# A small binder on a Bet v I-type protein: a walk along the interface

The target is a Bet v I/Major latex protein domain-containing protein from Cucurbitaceae, and the binder is a minibinder of 81 residues. We start with the two sequences.

Target sequence: MVREISNESEIQAPAAKVWDLYGGLEMVNFIPVHLPNLVHKIDVLQGDGGEGTLLHITFAHGLGGPTSYKEKFVKIDNENRIKIAETVEGGYLDLGFTLYKFRVEIIEKNEESCIVKSTVEYELKKEAASNISLASVQPLVAIAQAVNNYFLNTTRQPHVKGDA

Starting binder sequence: QFILPYIPPGSKNSIRLGDKTIDIELGDAPPLTPEEKKKIVKDDLGLSDEEADIVVKTHLTNFTPPGSKYFRLKRISARRN

Here is the predicted structure of the unmutated complex.
Amino acid sequence: MVREISNESEIQAPAAKVWDLYGGLEMVNFIPVHLPNLVHKIDVLQGDGGEGTLLHITFAHGLGGPTSYKEKFVKIDNENRIKIAETVEGGYLDLGFTLYKFRVEIIEKNEESCIVKSTVEYELKKEAASNISLASVQPLVAIAQAVNNYFLNTTRQPHVKGDA
Amino acid sequence: QFILPYIPPGSKNSIRLGDKTIDIELGDAPPLTPEEKKKIVKDDLGLSDEEADIVVKTHLTNFTPPGSKYFRLKRISARRN
């Protein structure tokens, strides 16, 4: 029985600039640098950031969930700013999930802001029901928060024009 | 138990459970007791025990840094798809 969980988070940056981070391989370096307490490292096993790209994600120590997993980009739609990635080996699949994938969509709000809509789609075996808390958008929300903070910090660098 | 950063206030969340969608808005509101969480999910929304467990375990019982409120419910409702 398949379920979906989603979140919408606002980012104070243009959709196109936010998509530059999400839509290719920029996230491979961004996530471990900005969220070392969530993701220890991300290795590119195959691909260039387009559809078919294969990653090996290693979670930070002590989180209590999966240690690592392999993820494949199954859709990169640059026109509509949609990314879909699926767990293809390890991690959630070792813990009773028969399906674990996420979708991210960057939706323009205005010239200076956008919404990141993050959706986890999953299916979990009945005998693994105790693992339901692993079906979570929270890692995707944490990434969106880190992206928002990144853009806020780069636009808030001290250029003191207010003294005029 | 999976230890994750909390979902920030003002976030809009939804959970699709078959032909139902549970809409959850987190925000600046009093924290819920375990009894209040269960009551809202089962009694007020008419969810089954299994459905209620999913909602509680995925959105209403999150870990946050010590000394923080990691969950504050502003609004929750159920609708058919």

Every structure here is predicted, and each verdict on binding is computed from the interface in those predictions; nothing is measured at the bench.

Now the site. The target offers an edge strand, R3 to E8, and a helix running from about I132 to Q145, with the L63 loop nearby. The binder meets them with three pieces. Its first loop, F2 to P8, lies over the L63 loop and the helix. Its first strand, K12 to L17, pairs with the target strand backbone to backbone. Its second helix brings I54, K57, T58 and N62 to I132, I5 and Q138.

Each step tests one or more replacements on the current lead, which changes only when a variant is predicted to do better.

## 1. F2I/L26V

Binder with F2I/L26V: a weaker predicted hit than the current lead, which stays in place. In the lead, F2 sits in the first loop and rests on the target's F59, L63, G65, P66 and L134. L26, in the second strand, has no steady contact with the target. The variant's predicted pose is too uncertain to read, so the contacts can't tell us which replacement matters, or why.

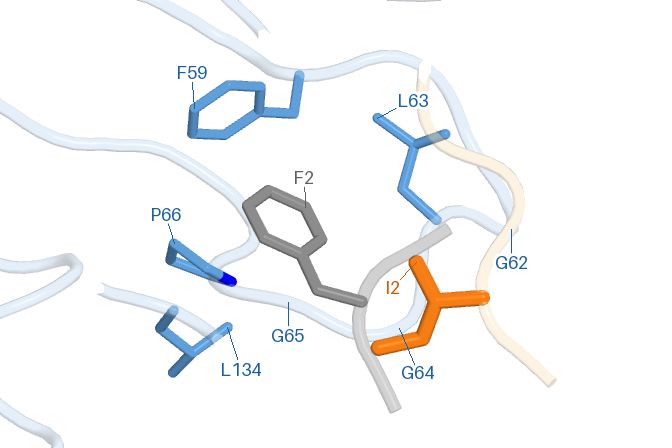
Close-up of F2I laid onto the earlier design's pose, near the target's F59, L63, P66 and L134, with the old side chain gray, the new one orange and the target's residues blue. Each close-up shows one of several predicted models, with close polar atoms joined by dashes; the discussion ignores those that don't recur across predictions.

## 2. L4Y/S14A

The predicted effect of L4Y/S14A on binding is negative, and the current lead stays. Binder L4, in the first loop, packs against the target's Q138 and P139. S14, mid-strand, pairs with the target's S6 through the backbone and adds a side-chain hydrogen bond to the same residue. The new pose isn't reliable. One plausible cost is that alanine has no hydroxyl, so it can't replace that side-chain bond, though L4Y may share the blame.

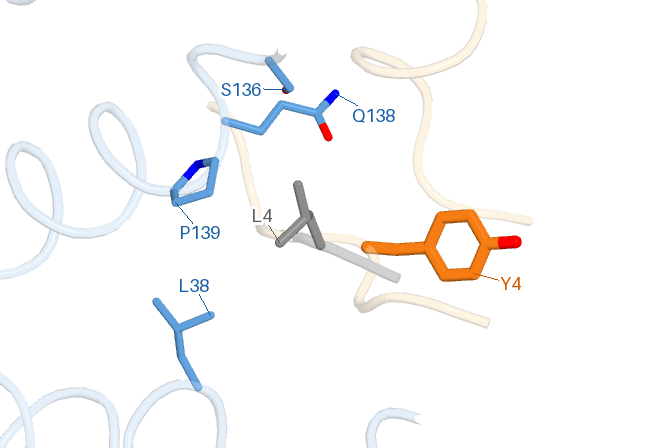
Close-up of L4Y with the target's L38, S136, Q138 and P139.

## 3. N13K/I15N/E50I

Computed N13K/I15N/E50I against the current lead: the outcome is negative for binding, so nothing is carried forward. On the binder's first strand, N13 hydrogen-bonds to the target's N7, while I15 packs on the target's I5. E50, on the second helix, has no steady contact. The model gives no trustworthy arrangement for the variant. A likely problem is I15N, which sets a polar side chain against a greasy isoleucine, but three replacements arrive together and none is isolated.

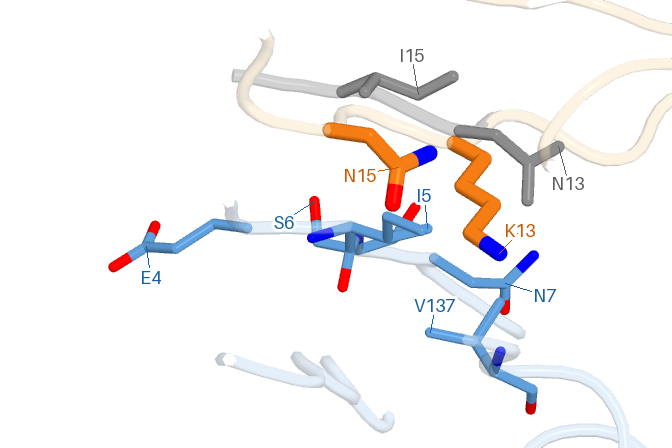
Close-up of N13K and I15N laid onto the earlier design's pose, near the target's E4, I5, S6 and N7.

## 4. I15K/R16N

The effect of I15K/R16N on binding is predicted to be detrimental, and the current lead holds. I15 is the same strand residue as before, resting on the target's I5. Its neighbor R16 pairs backbone to backbone with the target's E4. Again the predicted pose can't be trusted in detail. Lysine brings a charge to a spot where the lead has a hydrophobic contact, which may explain part of the loss; R16N can't be separated from it.

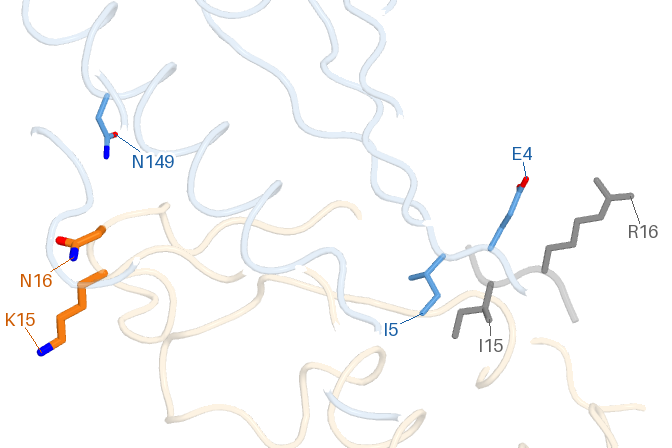
Close-up of R16N and I15K laid onto the earlier design's pose, near the target's E4 and I5.

## 5. F2I/E25Q/H59I

According to the prediction, the F2I/E25Q/H59I variant binds the target far better than the current lead, and it takes over as lead. F2I returns here with different partners. I2 now only grazes the target's L63, where F2 had covered a wider patch. H59, on the second helix, gives up a faint touch on I5, and position 25, in the second strand, has no steady contact before or after.

So the gain doesn't come from better contacts at the replaced positions. The whole pose shifts: binder N62 now packs on the target's I5 and hydrogen-bonds to S136, and T61 gains a backbone hydrogen bond to Q138. Some contacts go, including I3's backbone pairing with L63. The new helix contacts may underlie the improvement, but which replacement causes the shift remains open.

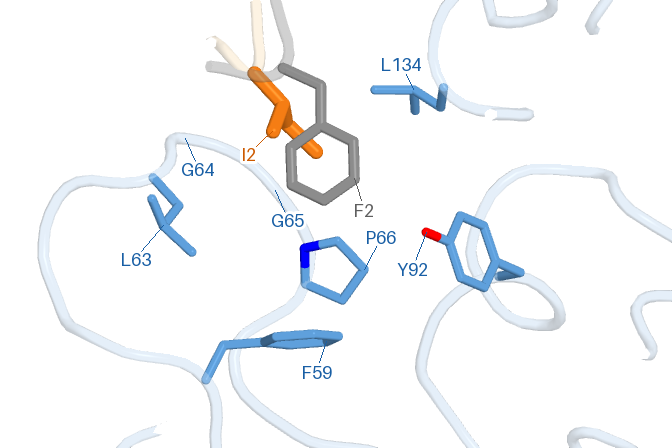
Close-up of F2I with the target's F59, L63, P66, Y92 and L134.

## 6. D43E/K57E

Binder with D43E/K57E: a stronger predicted hit than the current lead, so both replacements are carried forward. D43 is on the first helix, away from the target, and stays without contact as glutamate. K57 is on the second helix and only grazes the target's I132; E57 packs on it properly. T61 loses its backbone bond to Q138. The fuller contact at I132 is a reasonable explanation, though D43E is not ruled out as a contributor.

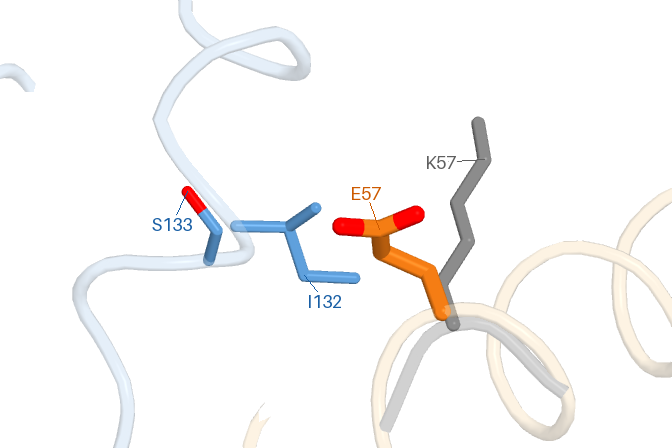
Close-up of K57E with the target's I132 and S133.

## 7. Q1S/R16E

The predicted effect of Q1S/R16E on binding is strongly negative, and the current lead stays. Q1, at the start of the chain, has no steady contact either way. R16 pairs with the target's E4 through the backbone and also packs on it. E16 keeps the backbone pairing, extends it to R3, and still lies against E4, but now two negative charges sit close together. That repulsion is the likely cost, and a new backbone hydrogen bond from Y6 to the target's Q145 doesn't make up for it.

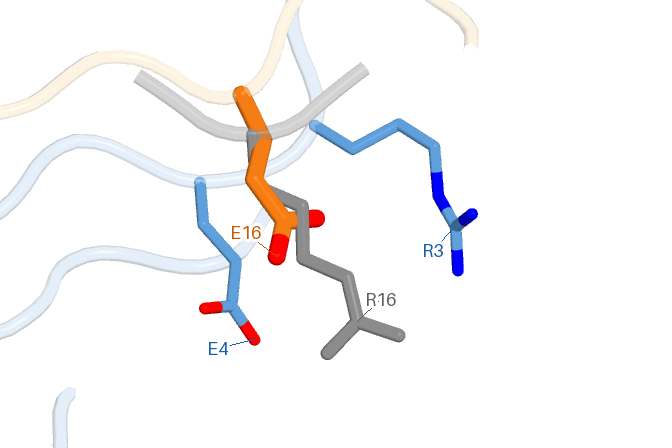
Close-up of R16E with the target's R3 and E4.

## 8. L26V/R72V

Computed L26V/R72V against the current lead: the outcome is flat for binding, and the lead is kept. L26, in the second strand, and R72, in a late loop, have no steady contact with the target, and neither do the valines that replace them. With no interface contact altered, a flat prediction is unsurprising.

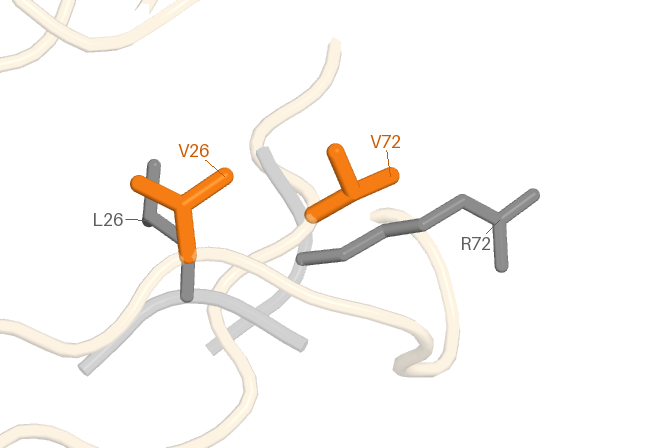
Close-up of L26V and R72V, with no target residue close enough to be drawn.

## 9. Q1E/S14Q/T61S

The effect of Q1E/S14Q/T61S on binding is predicted to be severely detrimental, so the current lead stays. S14 still pairs with the target's S6 through the backbone, T61 on the second helix packs on S133, and Q1 has no steady contact. The variant's pose is unreliable. Glutamine is much larger than serine and may crowd the close strand pairing, but the other two replacements could also contribute.

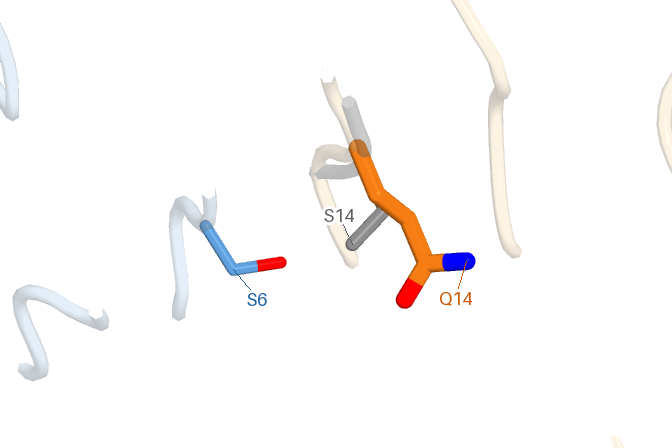
Close-up of S14Q with the target's S6.

## 10. I15M/L17F/F63R

According to the prediction, the I15M/L17F/F63R variant binds the target far worse than the current lead, which remains. Since the pose shifted, I15 only brushes the target's E4. L17, at the end of the strand, packs on R3, and F63, just past the second helix, packs on I5. No dependable pose comes back for the variant. F63R is a natural suspect, since it swaps an aromatic ring for a charge beside a hydrophobic isoleucine, but the test doesn't isolate it.

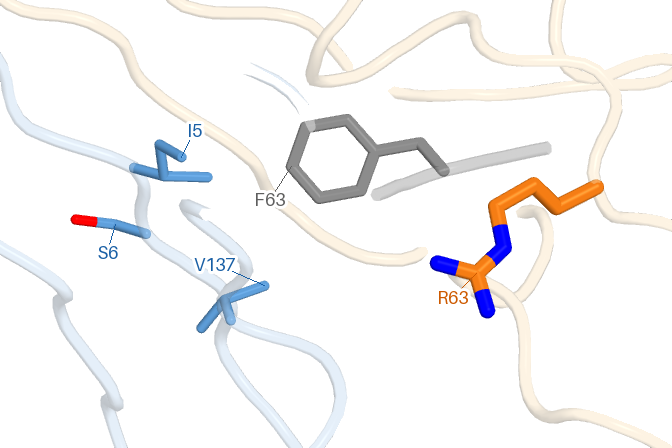
Close-up of F63R laid onto the earlier design's pose, near the target's I5, S6 and V137.

## 11. K12H/I54D/N62Q

Binder with K12H/I54D/N62Q: a weaker predicted hit than the current lead, which stays. This time the contacts are readable. H12 keeps what K12 had, a backbone pairing with the target's E8 and packing on it. Q62 keeps most of N62's hydrogen bonds and its packing on I5 and S136, but no longer packs on V137. The larger change is at I54 on the second helix: isoleucine packs on R3 and I132, while aspartate barely reaches M1 and V2. Losing that hydrophobic contact to a short, charged side chain probably hurts most.

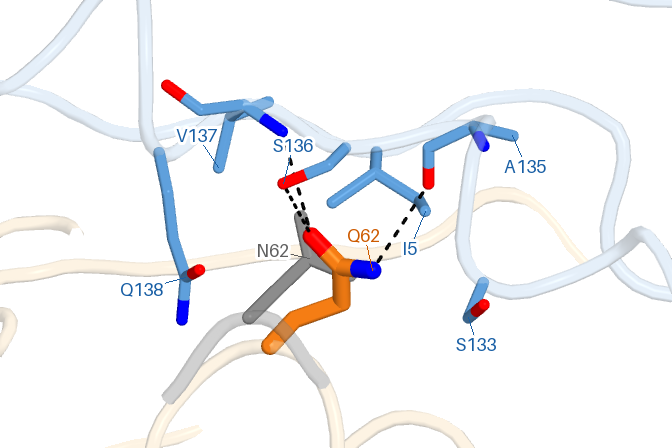
Close-up of N62Q with the target's I5, A135, S136, V137 and Q138.

## 12. L4F/K37L/A78L

The predicted effect of L4F/K37L/A78L on binding is positive, and the variant becomes the current lead. In the shifted pose L4 only skims the target's Q138. F4 packs on L38, Q138, P139 and A142. K37, on the first helix, and A78, in the third strand, have no steady contact before or after replacement. The larger aromatic side chain covers more of the target, which fits the gain, though the two distant leucines could also play a part.

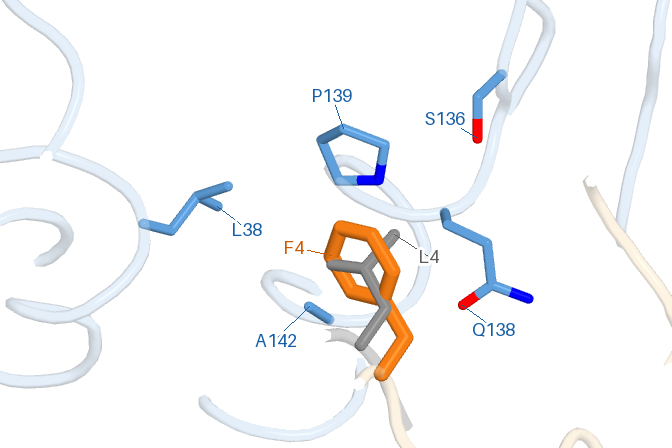
Close-up of L4F with the target's L38, S136, Q138, P139 and A142.

## 13. K12R/N13L/S14H

Computed K12R/N13L/S14H against the current lead: the outcome is strongly negative for binding, and the lead stands. R12 forms a salt bridge with the target's E8, and H14 keeps the backbone pairing with S6 and packs on it. Between them, N13 loses its hydrogen bond to N7, because leucine has no polar group to make one; L13 merely grazes S6. That loss may outweigh the new salt bridge, although the three changes can't be told apart.

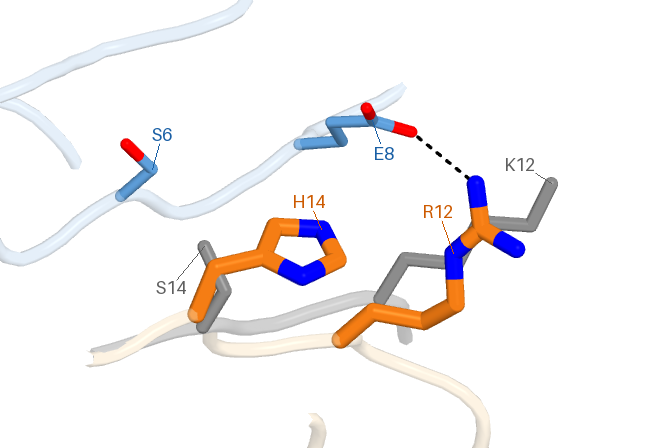
Close-up of S14H and K12R with the target's S6 and E8.

## 14. Q1F/L17Y/G18V

The effect of Q1F/L17Y/G18V on binding is predicted to be highly detrimental, and the current lead stays. Y17 leaves the target's R3 and packs on M1 and V2 instead, while V18, just after the strand, gains a backbone pairing with M1. F1 makes no more than a glancing contact with L63. Elsewhere, F4 loses L38 and P139, and I54 loses I132. The bulkier side chains appear to win contacts at the strand's end at the expense of better ones.

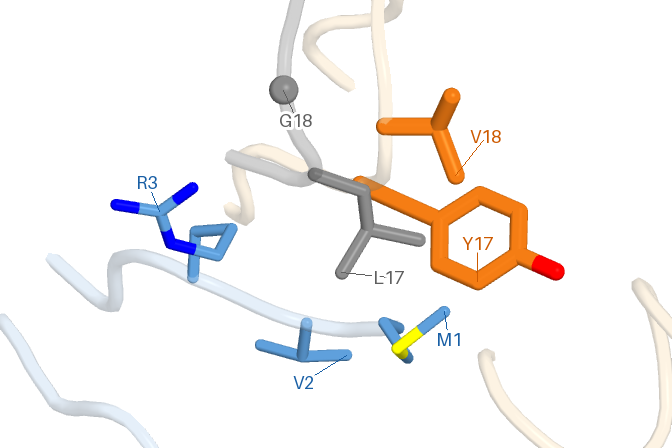
Close-up of L17Y and G18V with the target's M1, V2 and R3.

## 15. V41A/L60R

According to the prediction, the V41A/L60R variant binds the target better than the current lead and replaces it. V41 is on the first helix and L60 on the second, and neither position has steady contact with the target before or after. Around them, P5 gains packing on V141, while F4 loses L38 and I7 loses V141. That mixed exchange doesn't explain the gain.

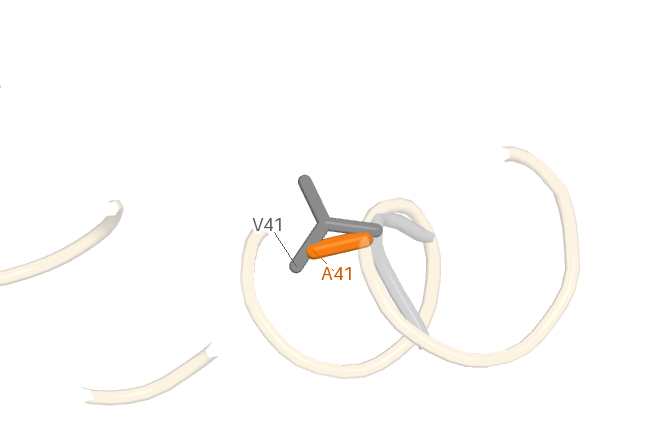
Close-up of V41A, with no target residue close enough to be drawn.

## 16. P5L/I54T/N62L

Binder with P5L/I54T/N62L: a far weaker predicted hit than the current lead, which is kept. P5 packs on the target's V141, A142 and Q145; L5 moves to Q138. T54 keeps R3 but loses I132. L62 keeps its backbone bond to Q138, but leucine can't make the side-chain hydrogen bonds that N62 gives to the backbone of A135 and V137. That lost polarity is a likely part of the damage, alongside the other two replacements.

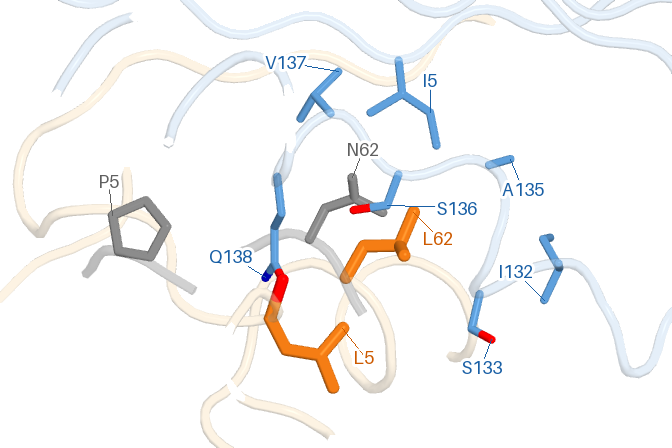
Close-up of N62L and P5L with the target's I132, A135, S136, V137 and Q138.

## The design that remains

The best design overall is the one from step 15, predicted to bind far better than the start.

Final binder sequence: QIIFPYIPPGSKNSIRLGDKTIDIQLGDAPPLTPEELKKIAKEDLGLSDEEADIVVETIRTNFTPPGSKYFRLKRISLRRN

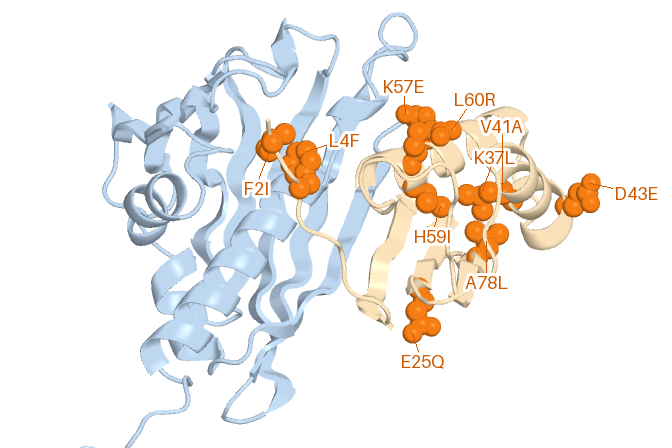
The whole final complex, with the target pale blue, the binder pale orange and the side chains that differ from the start shown as orange spheres.

## What this target wants from a binder

The predictions favor a binder strand that pairs with the target's R3 to E8. Within it, N13 suits N7 as a polar partner, and R16 suits E4 as a positive one; a negative charge at 16 looks like a poor choice. Serine at 14 is the safest option, since alanine, glutamine and histidine all appear only in losing sets. The same holds for isoleucine at 15 and leucine at 17.

On the second helix, position 54 wants a hydrophobic side chain that reaches I132, and position 62 wants asparagine, whose hydrogen bonds and packing tie together I5 and the stretch from A135 to Q138. Glutamate at 57 and an aromatic at 63 also look favorable, on thinner evidence.

In the first loop, phenylalanine at 4 covers Q138 and P139 well, and proline at 5 fits V141, A142 and Q145. Position 2 is less clear, because isoleucine there appears in both a losing and a winning set.

Residues away from the target can still matter, as step 15 suggests, but the contacts don't say how. Because nearly every test combines replacements, the next useful experiment is to try these one at a time.